# A nanobody against a C-type lysozyme inhibitor domain

The target was a C-type lysozyme inhibitor domain-containing protein from Fulvimarina.

Target sequence: MRIATEMKTIGGLAALLTLVLSGSAAAQTAEEITIQVTGPVDRQEITYACQDDQMETPARITVDYINLPNGNLAIVPVAGRPTVFALTLANSGSKYVSKSLVWWTRGNRGDLYDELRGGVEEAYVCRVVKD

Starting nanobody, numbered sequentially along the chain: QVQLQESGGGLVQAGGSLRLSCAASGRTIIDYNMGWFRQAPGKEREFVATINAAIGGTYYTDSVKGRFTISRDNAKNTVYLQMNSLKPDDTAVYYCAADPDFSRRSLSPEDYDYWGQGTQVTVSS

Every structure and every effect on binding described here was predicted by computer, not measured.

## CDR2 and the CDR3 loop

We began in the binder's CDR2, with A to L at position 54. The alanine had made a backbone-to-backbone hydrogen bond with target A79. The modelled interaction got stronger, and this design became the running best.

The leucine kept that bond and added packing against target V78, L112 and Y124. Elsewhere, binder Y59 gained a hydrogen bond to target Y124, while binder F102 lost touch with target A79. Most likely the longer side chain covered a hydrophobic patch that a methyl group could not reach.

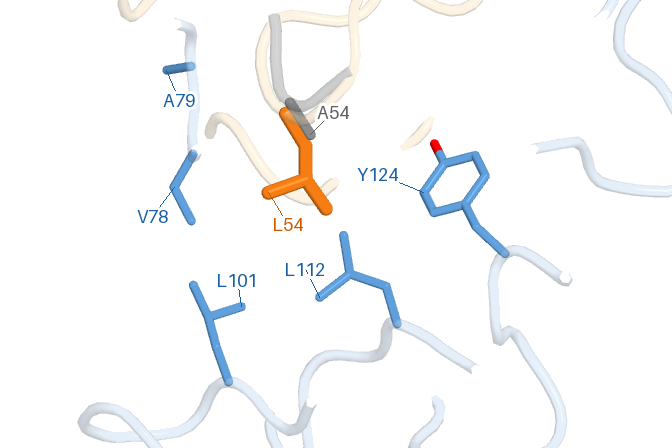
A to L at position 54, near target V78, A79, L112 and Y124, with the old side chain in gray, the new one in orange and target residues in blue. Dashes in these pictures mark polar contacts in a single prediction; some don't hold up in repeat predictions, and the text doesn't count them.

The second step paired T to Q at position 58, in CDR2, with D to N at position 101, in CDR3. The threonine's backbone had been hydrogen-bonded to that of target E56, and the aspartate had formed a salt bridge with target R117. The pair scored about level in silico, so we kept neither.

Q58 held the same backbone bond, which needs no particular side chain. N101 replaced the salt bridge with a hydrogen bond and packing against R117. A neutral polar partner may serve that arginine about as well, though the two mutations could have offset each other.

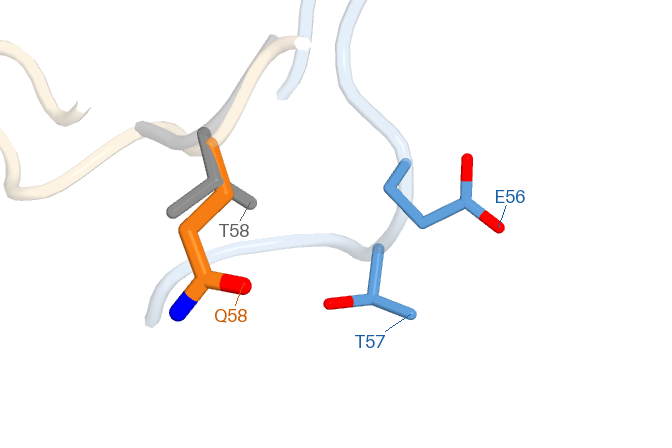
T to Q at position 58, beside target E56 and T57.

Next came F to L at position 102, in CDR3, where the ring had rested against target V78 and L101. This design underperformed the running best in silico and was set aside.

The leucine found no lasting contact with the target, and binder L54 lost its packing on V78. New contacts appeared from binder I30, N52 and K65 to target R81, Y124 and E56, respectively. In this setting, they apparently did not make up for the looser packing around V78.

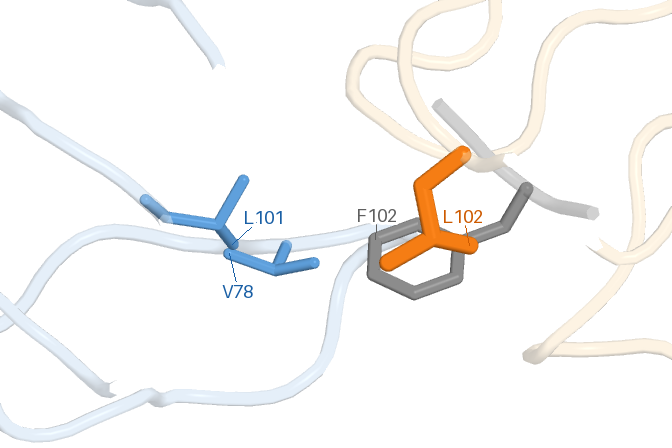
F to L at position 102, with target V78 and L101.

Step four was I to N at position 55, in CDR2. The isoleucine had nestled among target C50, M55, A59, I61 and Y124. By the model, the mutant was far less likely to bind, and I55 stayed.

The complex could not be placed with confidence, so we had no new contacts to read. Asparagine is close to isoleucine in size, but its amide needs hydrogen-bond partners. Putting it in such an oily pocket probably removed a central anchor.

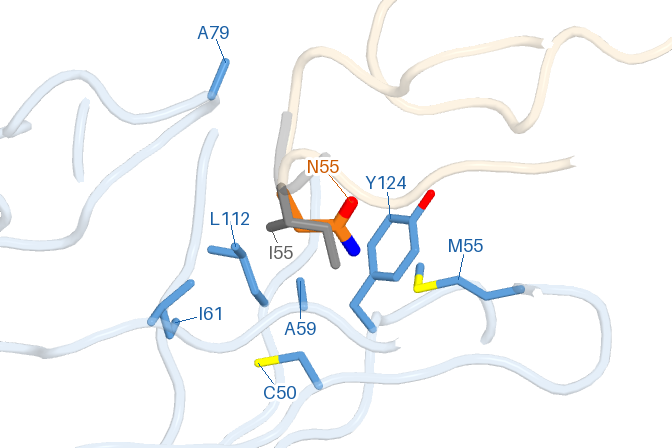
I to N at position 55, among target C50, M55, A59, I61 and Y124.

## The charged and polar contacts

In CDR1, we tried D to E at position 31, where the aspartate had a salt bridge to target R81. The modelled interaction was essentially unchanged, and the running best kept its aspartate.

The glutamate preserved the bridge and also lay against R81. Arginine is long and flexible, so it could presumably meet an acid of either length.

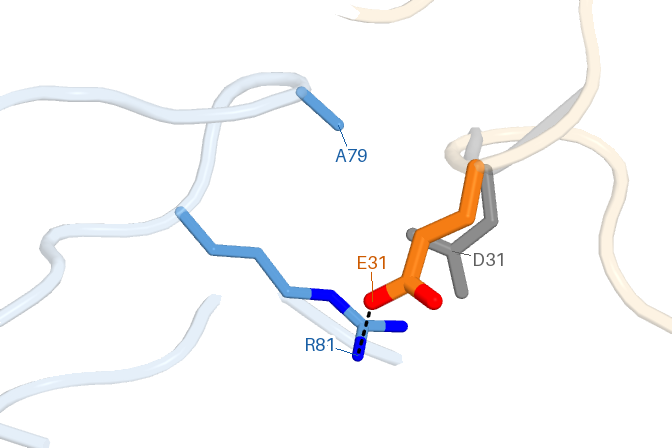
D to E at position 31, near target A79 and R81.

Step six took us back to CDR2, for Y to N at position 59. This tyrosine had hydrogen-bonded to target D52 and Y124 while packing against D52, Q54 and M55. The modelled interaction got weaker, so the tyrosine remained.

Asparagine reached only Q54, touching it and bonding to its backbone. Binder Y60 also came away from target E56, although binder K65 formed a salt bridge there and binder I30 met target R81. The short side chain seemed unable to replace a ring that spanned several residues.

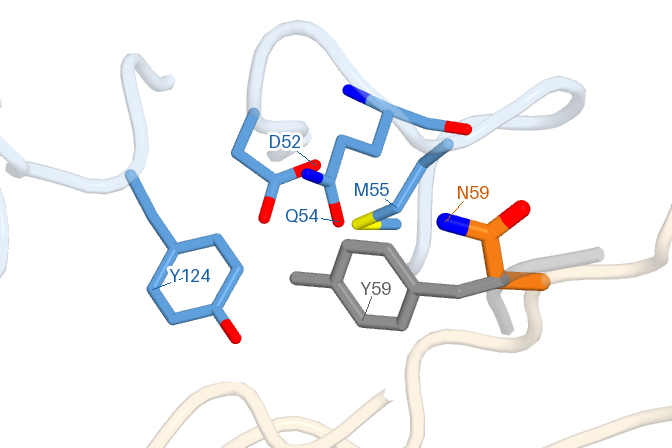
Y to N at position 59, with target D52, Q54, M55 and Y124.

Then came R to G at position 105, in CDR3. The arginine had made a salt bridge with target D52, hydrogen-bonded to Y124 and the backbone of E122, and packed against Y124. The mutant scored far below the running best in the model and was dropped.

Glycine only grazed Y124. A close approach of like charges, binder R104 and target R117, also disappeared, but any relief was evidently outweighed. One side chain had tied three target residues together, and glycine may have loosened the loop as well.

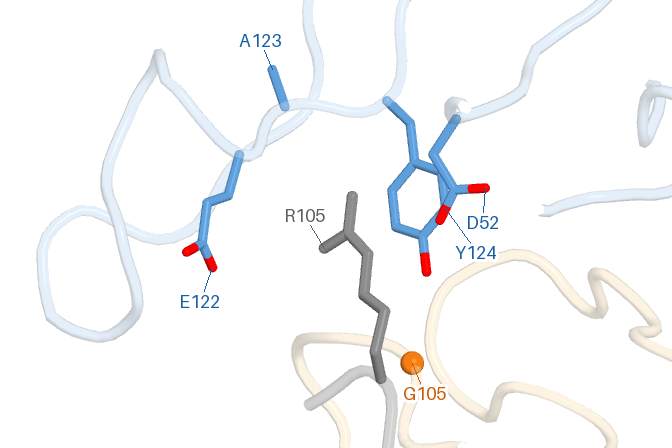
R to G at position 105, facing target D52, E122 and Y124.

## The CDR1 edge and its CDR2 partners

Step eight was I to S at position 30, in CDR1. In the running best, the isoleucine only brushed target A79 and R81. The predicted interaction neither strengthened nor weakened appreciably, and the mutation was not carried forward.

Serine brushed the same two residues. With so little contact to begin with, there was probably little hydrophobic packing to lose.

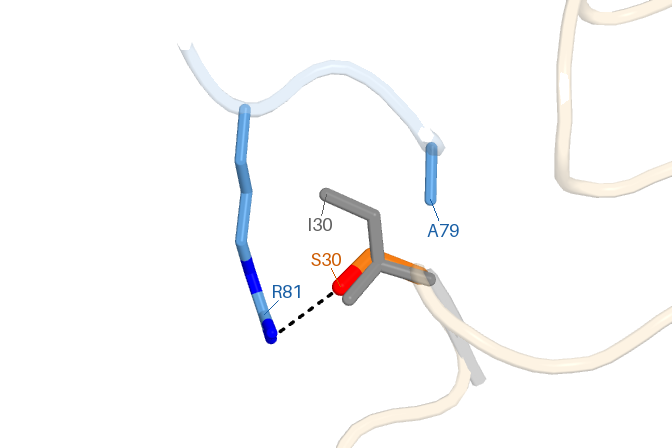
I to S at position 30, near target A79 and R81.

The next step combined I to R at position 30 with T to I at position 58. Here again, I30 had been barely in reach of target A79 and R81, and T58 had its backbone bond to target E56. Together they outperformed the running best in silico, and we carried both forward.

R30 packed against target R81, despite bringing two positive charges close, and I58 kept the backbone bond. Arginines can stack, and binder D31 may have softened the repulsion. Isoleucine, for its part, favors an extended backbone. Those are only possibilities, since neither mutation was tested alone.

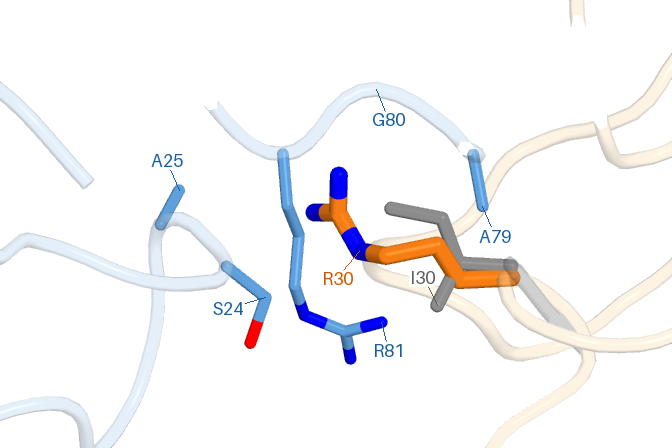
I to R at position 30, with target A79, G80 and R81.

From that design, we made R to K at position 30 and Y to W at position 59. The arginine had lain against target R81. The tyrosine had its hydrogen bonds to target D52 and Y124, and its packing on D52, Q54 and M55. The modelled interaction became much weaker, and both mutations were discarded.

Yet K30 touched target A79, G80 and R81, and binder L54 gained target L101. W59 kept the tyrosine's packing and the D52 bond, but touched Y124 without hydrogen-bonding to it. That lost bond may have mattered, but the contacts did not explain so large a drop, and we could not assign it to either mutation.

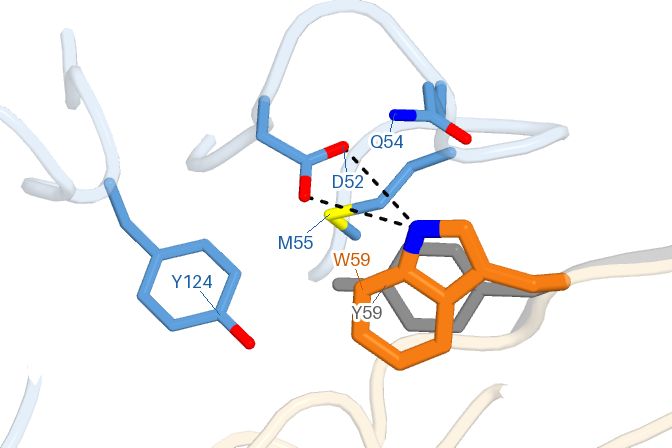
Y to W at position 59, beside target D52, Q54, M55 and Y124.

## Around the target's V78 and Y124

Step eleven introduced L to P at position 54 and S to P at position 103, in CDR3. The leucine had packed on target V78, L112 and Y124 and bonded to the A79 backbone. The serine had touched and hydrogen-bonded to target D114. This design was much less likely to bind, by the model, and went no further.

No reliable arrangement of the complex emerged. Proline restricts the backbone and has neither a backbone NH nor a hydroxyl to donate a hydrogen bond. It could have disrupted either loop, or both.

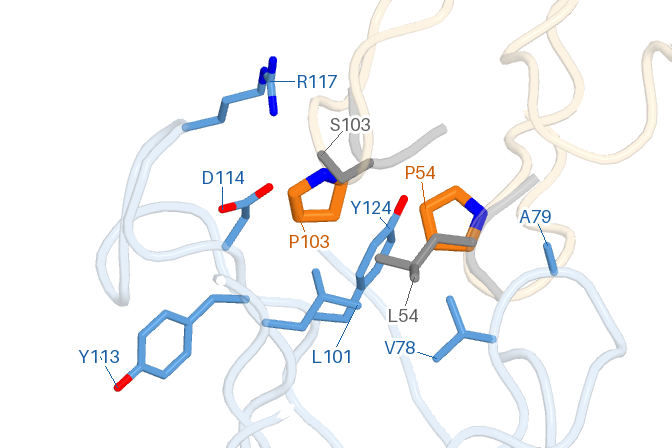
L to P at position 54 and S to P at position 103, with target V78, A79, D114 and Y124.

We then revisited F to L at position 102, now with R30 and I58 in place. The ring had still been packed against target V78 and L101. This time the mutant performed about as well as the running best in silico, and the phenylalanine stayed.

L102 lightly touched target V78 and A79, and binder S103 gained packing on target R117. Unlike before, binder L54 kept its hold on V78, which may explain the milder result. The same mutation can fare differently on a different background.

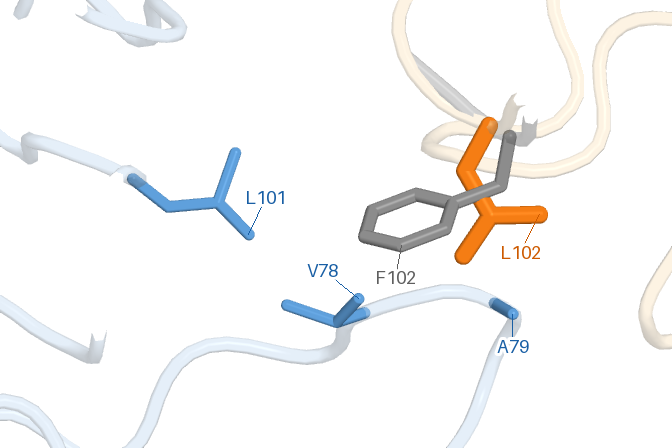
F to L at position 102, near target V78, A79 and L101.

Step thirteen was L to F at position 54, whose leucine had covered target V78, L112 and Y124 and held the backbone bond to A79. The model rated the two about equally likely to bind, so we retained the leucine.

Phenylalanine kept all of those contacts and also reached target L101. The patch evidently had room for a ring, but leucine probably already supplied most of the useful burial.

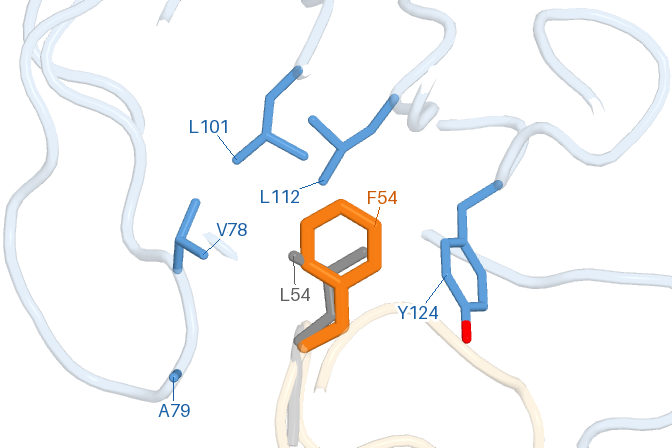
L to F at position 54, among target V78, A79, L101, L112 and Y124.

Next we paired Y to H at position 59 with L to S at position 107, in CDR3. The tyrosine had bridged target D52 and Y124 and packed on D52, Q54 and M55, while the leucine only skimmed Q54. The pair scored below the running best in the model and was not kept.

H59 held the D52 hydrogen bond and the packing on Q54 and M55, but lost Y124. S107 made no stable contact. Binder I58 and Y60 both let go of target E56, while binder K65 engaged it and binder R105 packed on D52. All three replacements for Y59 had thus lost the Y124 hydrogen bond and fared worse, which was suggestive, though only asparagine was tested alone.

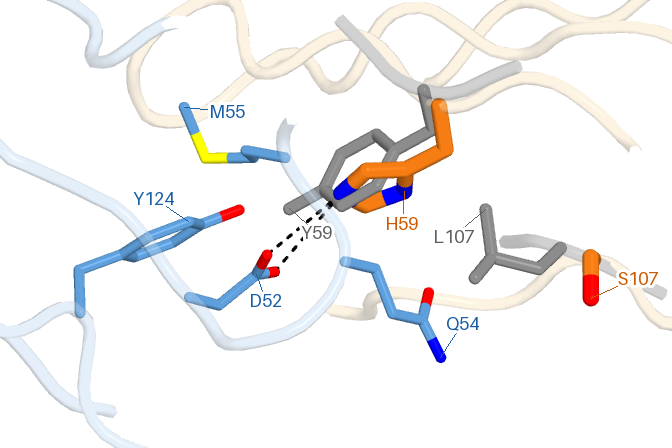
Y to H at position 59 and L to S at position 107, with target D52, Q54, M55 and Y124.

Step fifteen was F to I at position 102, again replacing the ring that sat against target V78 and L101. The modelled interaction grew stronger, and this became the running best.

The isoleucine made only slight contact with V78, and binder S103 gained packing on target R117. That gain had also appeared with leucine in step twelve, so the contacts did not explain the improvement. Isoleucine's branching near the backbone may have suited the loop's shape.

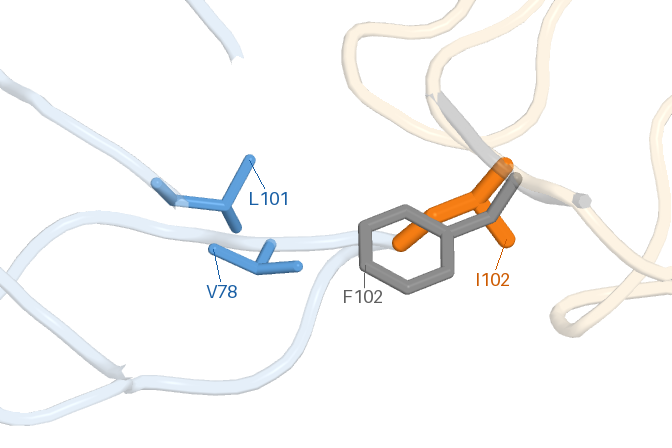
F to I at position 102, with target V78 and L101.

## The interface as a whole

That design was the best overall. It carried R30, L54, I58 and I102, had a confidently predicted interface, and far outperformed the starting nanobody in silico.

Final sequence: QVQLQESGGGLVQAGGSLRLSCAASGRTIRDYNMGWFRQAPGKEREFVATINALIGGIYYTDSVKGRFTISRDNAKNTVYLQMNSLKPDDTAVYYCAADPDISRRSLSPEDYDYWGQGTQVTVSS

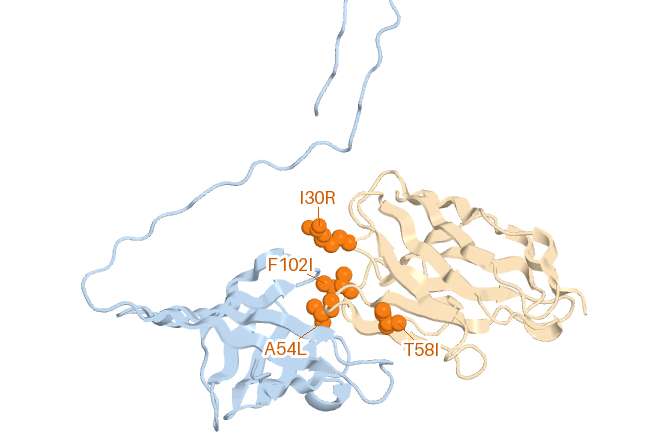
The final complex, with the target in pale blue, the binder in pale orange and the side chains that differ from the start as orange spheres.

So what did this target want? The predictions favored a hydrophobic center in CDR2, with binder I55 among target M55, A59, I61 and Y124, and leucine or phenylalanine at 54 over target V78 and L112. Beside it, they favored binder Y59 and R105, both engaging target D52 and Y124. Backbone bonds from binder 54 and 58 to target A79 and E56 persisted in the final design.

The edges looked more tolerant. Either acid at binder 31 suited target R81, and aspartate or asparagine at 101 met target R117. R30 and I58 were favored as a pair, and isoleucine did best of the residues tried at 102, despite little direct contact.

The predictions argued against a polar residue at 55, removing the arginine side chain at 105, replacing Y59, and putting prolines at 54 and 103 together. Extra contacts alone did not guarantee a stronger modelled interaction.